# Side-chain changes at a nanobody interface with SdhE

The target was the FAD assembly factor SdhE from Pseudomonadota.

Target sequence: MIKKMDAYRKKIIFRSNHRGIKEMDLILGNYAKNNVERMNDKELKMFDDLIDIPDPELFEWFSNRGTQDIPSKFKDLVNDILLKIVK

Starting nanobody, numbered sequentially: QVQLVESGGGLVQAGGSLRLSCAASGFTSPILVMAWYRQAPGKEREWVAAIVVSNGVTKYADSVKGRFTISRDNAKNTVYLQMNSLKPEDTAVYYCYVYAGRDYWGQGTQVTVSA

Backbone model:
């Protein structure tokens, strides 16, 4: 049986590539294209929740430009996204 | 103008140490990741080590774990690679890499490890 990418995953990939901030578009878009298909349901829900965060707030988390720590539930995901820029 | 200025390469005997530096300046977008790559003659460029600027989390290629340490100076946007227990197979041109909205590459610095 050949698996097809479901509509939910396609929507997540689309939303990741159509952001209000160019840097978030590039970072999240590339990550989603390379990783969303193989995410399990729990990982996918976590990523979906991350991309619902407004881009100004996300950009502060990724760039260390804000005064607040990344929420603990997103910390590992944010680090994985950043490290996969290089590998 | 964006600049990546690498230094610290040279000739060293096997078992020796070198410390590479890369000073980053002129960036208008925030630097998110800094890294080192290397390219040996006749081989493809390979990733060596990376550091996440926001929190200092590091990652290393298996071939250098335990011997190399990446670090940075937050105040100066400078990344370092401390290379210990060097082997002839570490001989390569080492490139500084910065991600800040796009990829930026240094000019490279030669490291030569003699037997």
């Amino acid at each position: 049986m050949i698996k097809k990418m479901d509509a939910y995953r396609k929507k997540i990939i689309f939303r990741s590539n159509h952001r209000g901030i160019k840097e978030m578009d590039l970072i999240l878009g590339n990550y989603a294209k390379n990783n969303v298909e193989r995410m399990n349901d729990k990982e996918l829900k976590m990523f979906d929740d991350l991309i619902d965060i407004p881009d100004p707030e996300l950009f502060e988390w990724f760039s260390n430009r804000g005064t607040q720590d990344i929420p603990s539930k997103f910390k590992d995901l944010v680090n994985d996204i950043l490290l996969k820029i290089v590998k | 103008q964006v600049q990546l200025v690498e230094s610290g390469g040279g000739l060293v005997q096997a078992g020796g140490s070198l410390r590479l530096s890369c000073a980053a300046s002129g960036f208008t977008s925030p630097i998110l990741v800094m890294a080192w790559y290397r390219q040996a003659p006749g081989k493809e460029r390979e990733w060596v080590a990376a550091i996440v600027v926001s929190n200092g989390v590091t990652k290393y290629a298996d071939s250098v774990k335990g011997r190399f340490t990446i670090s940075r100076d937050n105040a100066k946007n400078t990344v370092y690679l401390q290379m210990n227990s060097l082997k002839p197979e570490d001989t390569a041109v080492y490139y500084c890499y910065v991600y800040a909205g796009r990829d930026y590459w240094g000019q490279g610095t030669q490291v030569t490890v003699s037997a």

All structures and binding effects described here, however plausible, were computed and not measured.

## CDR2 and the target helix around Leu82

The Val52→Ile candidate was predicted to bind more strongly than the starting nanobody. In CDR2, Val52 had rested against target Leu82 and Leu83, and isoleucine kept both contacts while also reaching Asn79. The extra carbon probably covered this largely nonpolar helical surface more fully. This candidate became the template, the design on which further changes were made and against which they were judged.

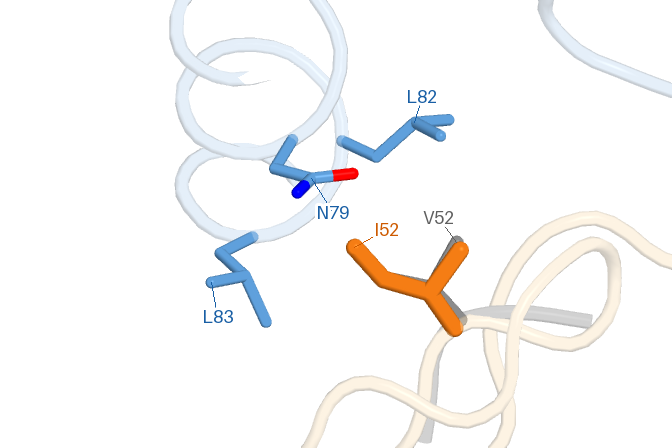
Val52→Ile beside target Asn79, Leu82 and Leu83, with the old side chain gray, the new one orange and target residues blue. These views use one predicted model apiece and draw its polar contacts as dashes; a bond that most other predictions lack is treated as absent in the text.

The computed effect of Leu32→Ile/Ser54→Gly was a reduction in binding. Leu32 of CDR1 had touched target Ser63 and Leu82, but isoleucine retained only Ser63, a contact that nearby Pro30 lost. Glycine gave up the faint contacts of Ser54 with target Phe62 and Arg65. Either poorer packing or a more flexible CDR2 could have been responsible.

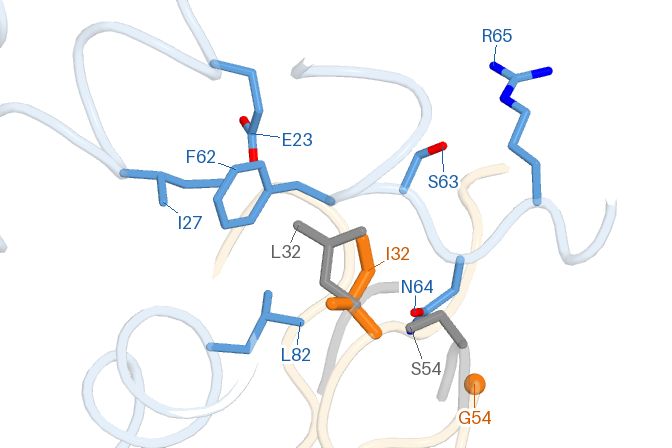
Leu32→Ile/Ser54→Gly with target Ser63, Asn64 and Leu82.

According to the model, Ser54→Phe/Val57→Glu/Tyr99→Phe severely impaired recognition of the target. Phe54 reached target Ile70, Val78 and Leu82, and Glu57 hydrogen-bonded to Asn79, while Phe99 in CDR3 lost the tyrosine's hydrogen bond to target Glu23. The added contacts evidently brought no net benefit, although the cost could not be assigned to one change.

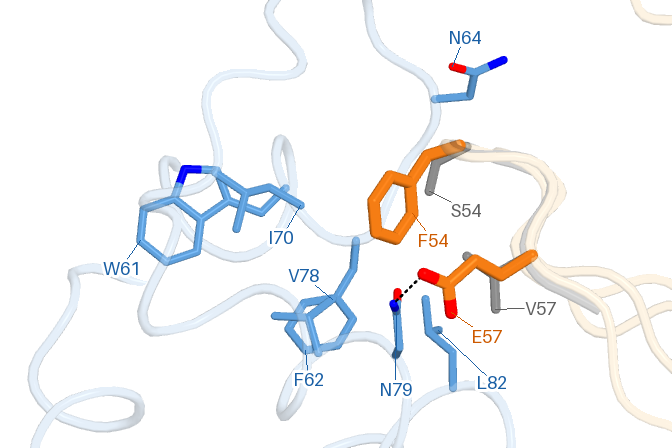
Ser54→Phe and Val57→Glu with target Ile70, Val78, Asn79 and Leu82.

For Pro30→Ile/Val33→Pro, the predicted effect on binding was strongly unfavorable. Ile30 preserved the contacts with target Phe59 and Ser63, whereas Pro33 kept Val86 but exchanged Leu82 for Ile85. These modest differences hardly explained so large a loss, and moving a proline may have strained CDR1.

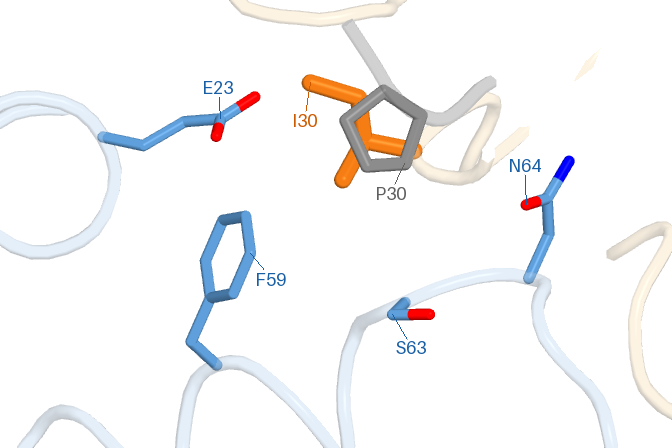
Pro30→Ile with target Phe59 and Ser63.

The Ile52→Glu candidate's modelled hold on the target was far looser than the template's. No reliable bound arrangement emerged. Isoleucine had lain against target Asn79, Leu82 and Leu83, where a carboxylate would presumably shed water without finding a compensating charge.

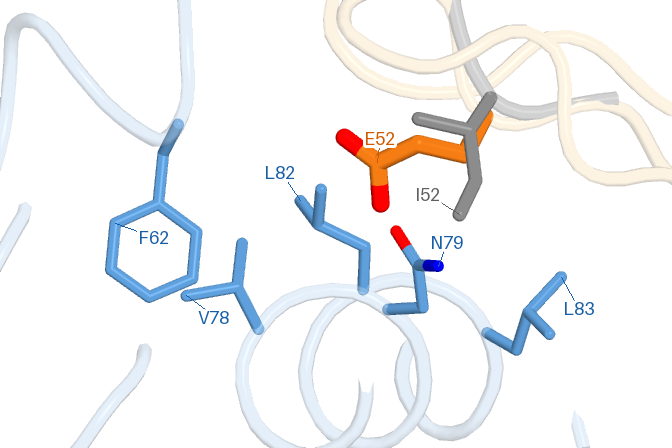
Ile52→Glu, laid onto the template's pose, with target Asn79, Leu82 and Leu83.

## The target loop around Asn64 and the flanking helices

The Ser54→Arg/Gly101→Arg candidate was a stronger predicted binder than the template and replaced it. Where serine had only grazed the target, Arg54 hydrogen-bonded to the backbone of Glu60, Trp61, Ser63, Gly66 and Gln68 and lay against Trp61 and Ile70. Its long side chain, tipped with hydrogen-bond donors, seemed well suited to the carbonyls of this turn. Arg101 in CDR3 reached target Lys22, and binder Leu32 and Val53 gained contacts with Ile27 and Asn64, respectively. Neither arginine was introduced alone, so the credit remained shared.

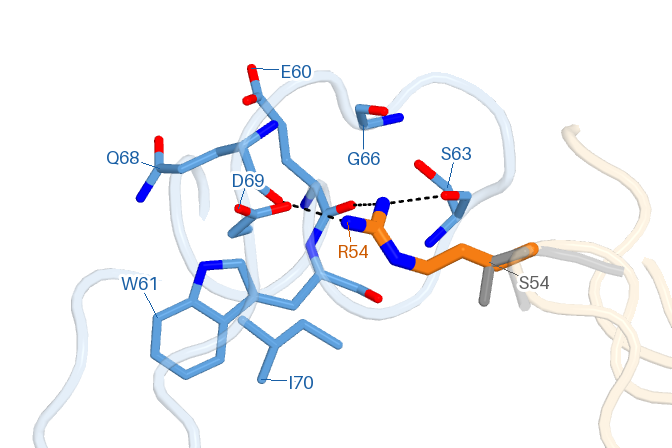
Ser54→Arg with target Glu60, Trp61, Ser63, Gly66, Gln68 and Ile70.

Judged against this template, Val57→Met/Tyr97→Thr reduced computed binding. Met57 made fuller contact with target Asn79, but the short threonine scarcely reached Val86, which Tyr97 of CDR3 had covered. Framework Trp47 also lost Val86, although Tyr37 gained it. Thinner aromatic cover of this valine was a plausible cause.

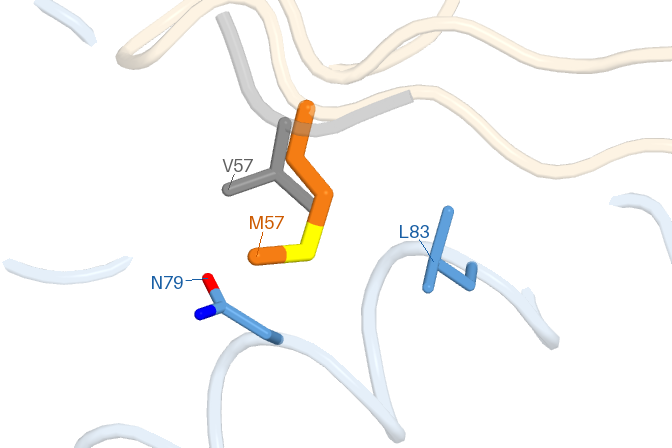
Val57→Met with target Asn79 and Leu83.

The model indicated that the reversion Ile52→Val probably impaired recognition. Valine still touched target Leu82 and Leu83 but fell short of Asn79. Binder Val57 took up that contact, apparently without making good the loss, which again supported the larger side chain at position 52.

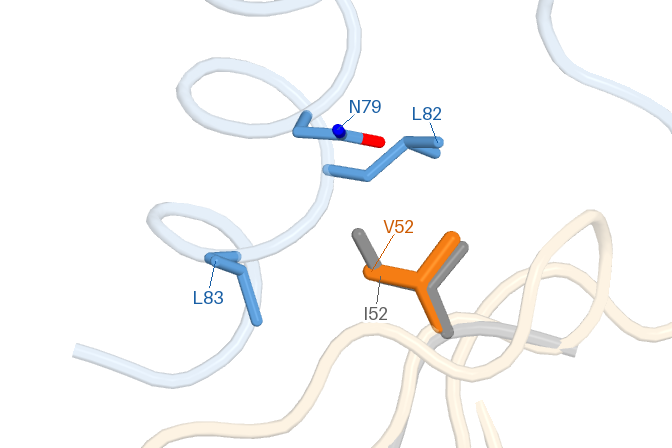
Ile52→Val with target Asn79, Leu82 and Leu83.

Pro30→Asn/Ile31→Tyr/Asn55→Asp had a highly unfavorable effect on predicted binding. Asn30 touched target Asn64 and Arg65 but abandoned the proline's contacts with Phe59 and Ser63. Tyr31 remained marginal, and Asp55 kept the hydrogen bond to target Asn79. Losing the rigid, nonpolar proline may have mattered most, though the new negative charge could also have contributed.

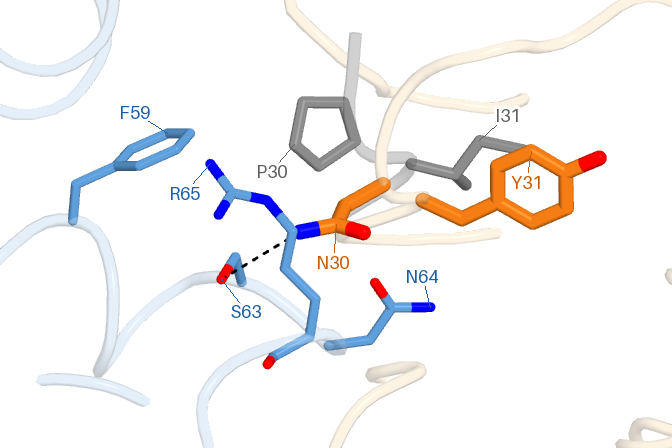
Pro30→Asn and Ile31→Tyr with target Phe59, Ser63, Asn64 and Arg65.

With Val53→Ile, the modelled grip was essentially neither firmer nor looser, and the template was retained. Both side chains leaned on target Asn64, so the added carbon appeared to find no further partner. Small gains and losses elsewhere made no net difference.

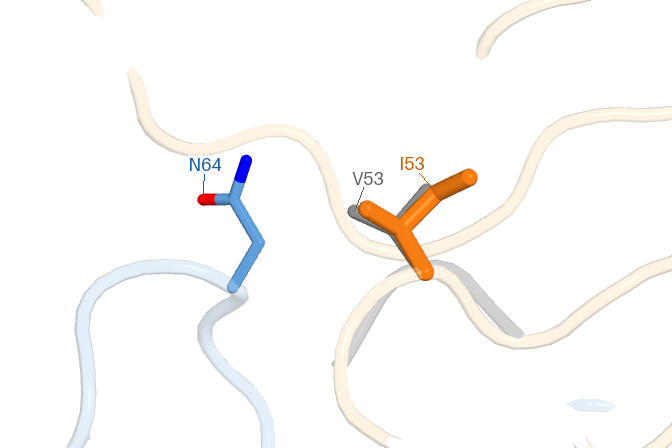
Val53→Ile beside target Asn64.

## CDR3, the periphery and the central helix

The Tyr99→Glu candidate was expected to bind more weakly than the template. Glutamate still touched target Ile85, so the contacts alone did not explain the decline. A charged group was probably a poorer neighbor for that isoleucine than an aromatic ring.

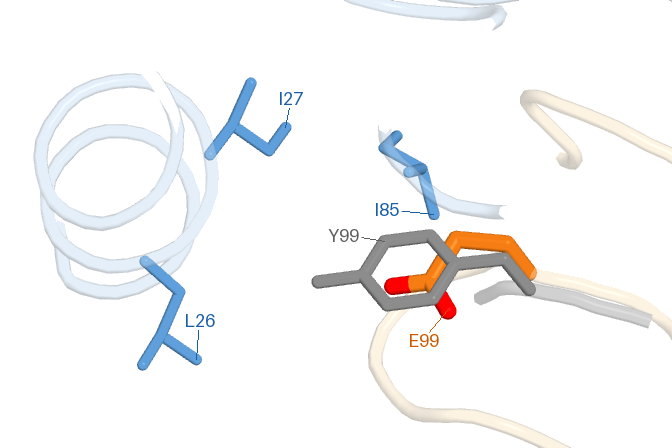
Tyr99→Glu with target Leu26, Ile27 and Ile85.

The computed effect of Ser29→Phe was roughly neutral, and the change was not adopted. Like serine, phenylalanine only brushed target Glu23 from the edge of CDR1. Binder Arg101 traded its Lys22 contact for a salt bridge with Glu23, while Leu32 lost target Ile27.

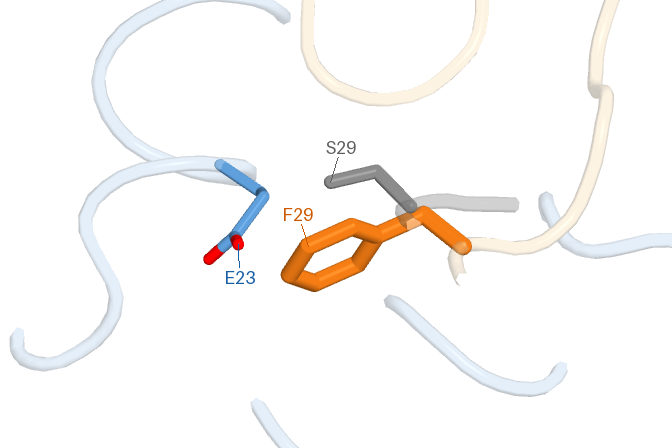
Ser29→Phe near target Glu23.

In the model, Arg54→Tyr greatly impaired recognition. Tyrosine touched target Asn64, Ile70, Val78 and Leu82 and hydrogen-bonded to Asn79, but arginine's network of bonds to the target backbone disappeared. As the only change in this candidate, it suggested that those bonds were worth much more than aromatic packing here.

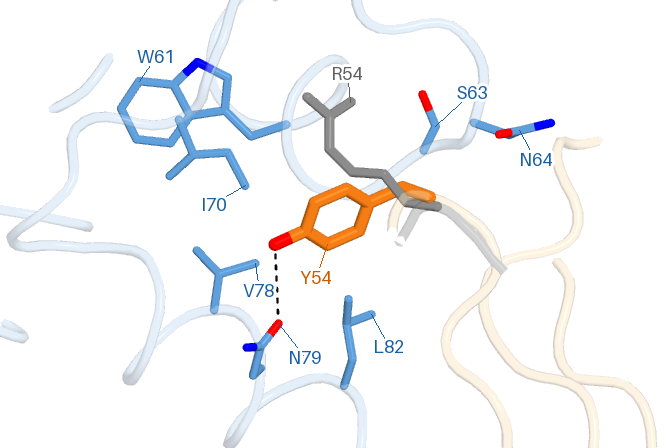
Arg54→Tyr with target Trp61, Ser63, Asn64, Ile70, Val78, Asn79 and Leu82.

For Ile52→Leu, the predicted effect was close to null, leaving the template in place. Leucine reached target Asn79, Leu82 and Leu83 just as isoleucine had, although binder Arg54 rearranged some of its contacts. Nonpolar volume seemed to matter more at position 52 than branching.

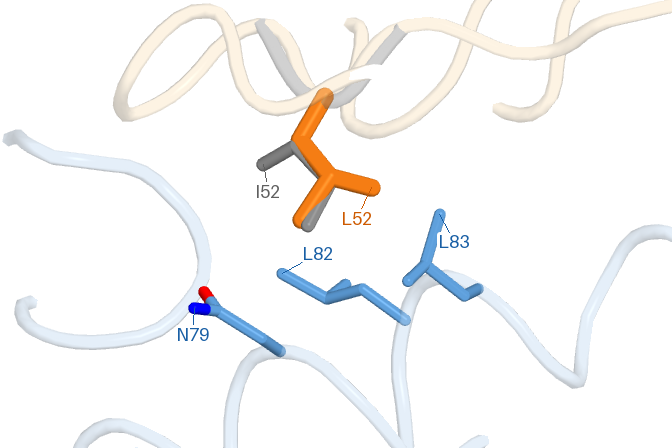
Ile52→Leu with target Asn79, Leu82 and Leu83.

The Ala35→Ser candidate held the target about as firmly as the template in the prediction and was not carried forward. Serine, at the end of CDR1, made closer contact with target Val86 than alanine had, but a hydroxyl presumably offered little to a hydrocarbon side chain.

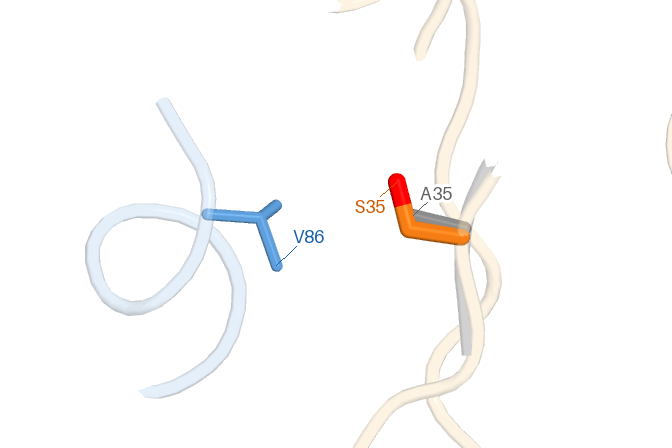
Ala35→Ser beside target Val86.

## CDR1 and the surroundings of target Val86

The Val53→Ile/Tyr97→Phe/Tyr99→Arg candidate was modelled as a much weaker binder. Phe97 nearly lost touch with target Val86, and Trp47 lost that contact too. Arg99 stayed against target Ile85 and hydrogen-bonded to its backbone, but again placed a charge beside a nonpolar residue. Because Val53→Ile had been neutral alone, the CDR3 changes were the likelier causes.

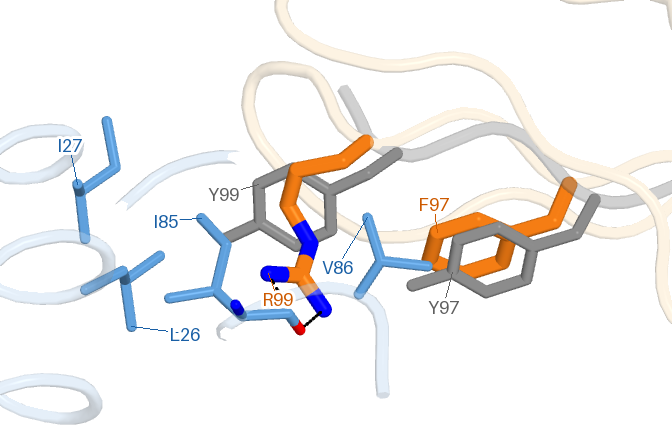
Tyr97→Phe and Tyr99→Arg with target Ile85 and Val86.

The effect of Ser29→Phe/Ile31→Tyr/Leu32→Pro on computed binding was an improvement, and this candidate became the template. Phe29 remained peripheral, and Pro32 kept target Leu82 while giving up Ile27 and Ser63. The backbones of binder Tyr31 and Phe27, however, now hydrogen-bonded to target Asn64 and Arg65, respectively. Arg101 gained a salt bridge with target Glu23 and contact with Leu26, whereas Arg54 drew away from Trp61 and Ile70. Proline may have fixed CDR1 in a suitable shape, but no candidate tested it alone.

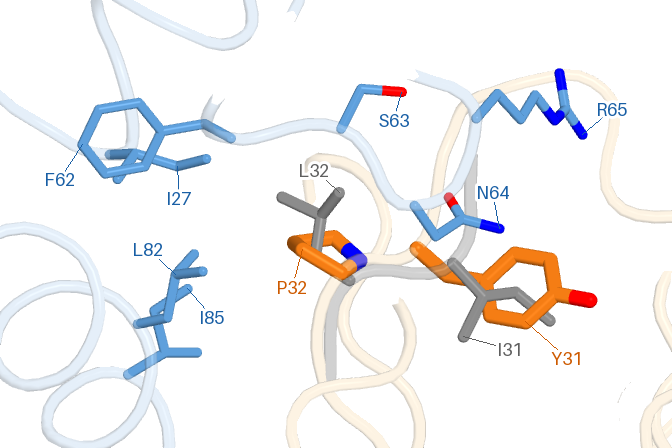
Ile31→Tyr and Leu32→Pro with target Ile27, Ser63, Asn64, Arg65 and Leu82.

Pro32→Tyr/Ile52→Ser/Tyr97→Val was predicted to impair recognition severely, and the complex could not be modelled with confidence. The replaced residues had between them covered target Asn79, Leu82, Leu83 and Val86. Disturbing all three CDRs along this helix probably removed too much complementary surface, though the individual costs were unresolved.

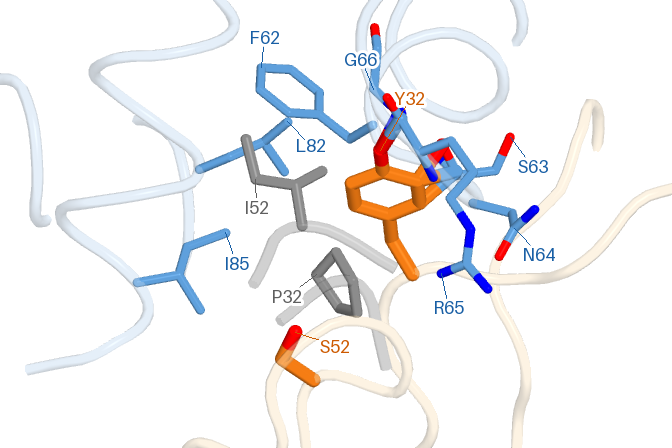
Pro32→Tyr and Ile52→Ser with target Phe62, Ser63, Asn64 and Leu82.

Phe27→Tyr/Ala35→Trp was strongly unfavorable for modelled binding. Tyr27 lost the backbone hydrogen bond to target Arg65. Trp35 touched target Val86, but framework Tyr37 lost its bond to that residue's backbone, and Trp47 lost both Val86 and Lys87. Since serine had been tolerated at position 35, the bulky indole had probably crowded the target away from the framework.

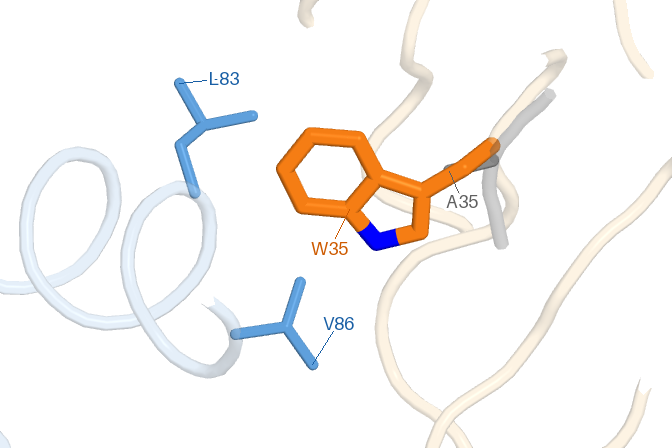
Ala35→Trp with target Leu83 and Val86.

## What the predictions favored against SdhE

The best design carried Ser29→Phe/Ile31→Tyr/Leu32→Pro/Val52→Ile/Ser54→Arg/Gly101→Arg. It had a confidently modelled interface and was predicted to bind far better than the starting nanobody.

Its sequence was: QVQLVESGGGLVQAGGSLRLSCAASGFTFPYPVMAWYRQAPGKEREWVAAIIVRNGVTKYADSVKGRFTISRDNAKNTVYLQMNSLKPEDTAVYYCYVYARRDYWGQGTQVTVSA

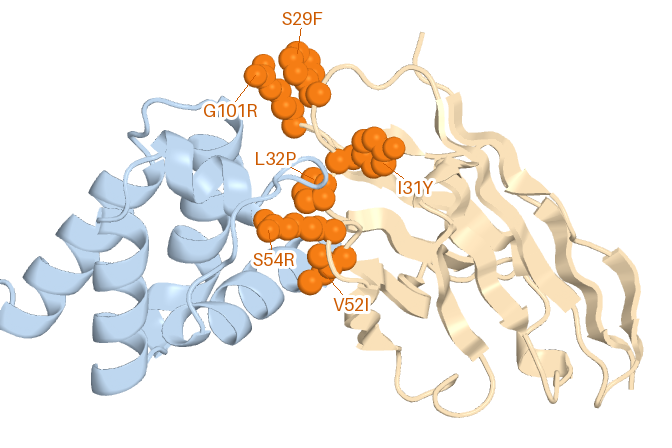
The whole final complex, with the target pale blue, the binder pale orange and side chains that differ from the start as orange spheres.

Along the target helix from Asn79 to Val86, the predictions favored close, largely nonpolar cover. Binder position 52 was best served by isoleucine or leucine, with Pro32 and Val33 against target Leu82 and Asn55 bonded to Asn79. Around target Ile85 and Val86, the preferred arrangement kept Tyr97, Tyr99, framework Tyr37 and Trp47, and a small residue at position 35.

The target loop around Asn64 instead favored hydrogen bonds, supplied by Arg54 to its backbone and by the main chain of CDR1, which retained Pro30 against target Phe59 and Ser63. Arg101 complemented target Glu23, although its separate contribution was not established, and single changes at binder positions 29 and 53 mattered little.

The predictions argued against charge at positions 52 and 99, a smaller residue at 52 and an aromatic ring in place of Arg54. Less certainly, because these changes came with others, they also disfavored bulk at 35 and the replacement of Pro30 or Tyr97.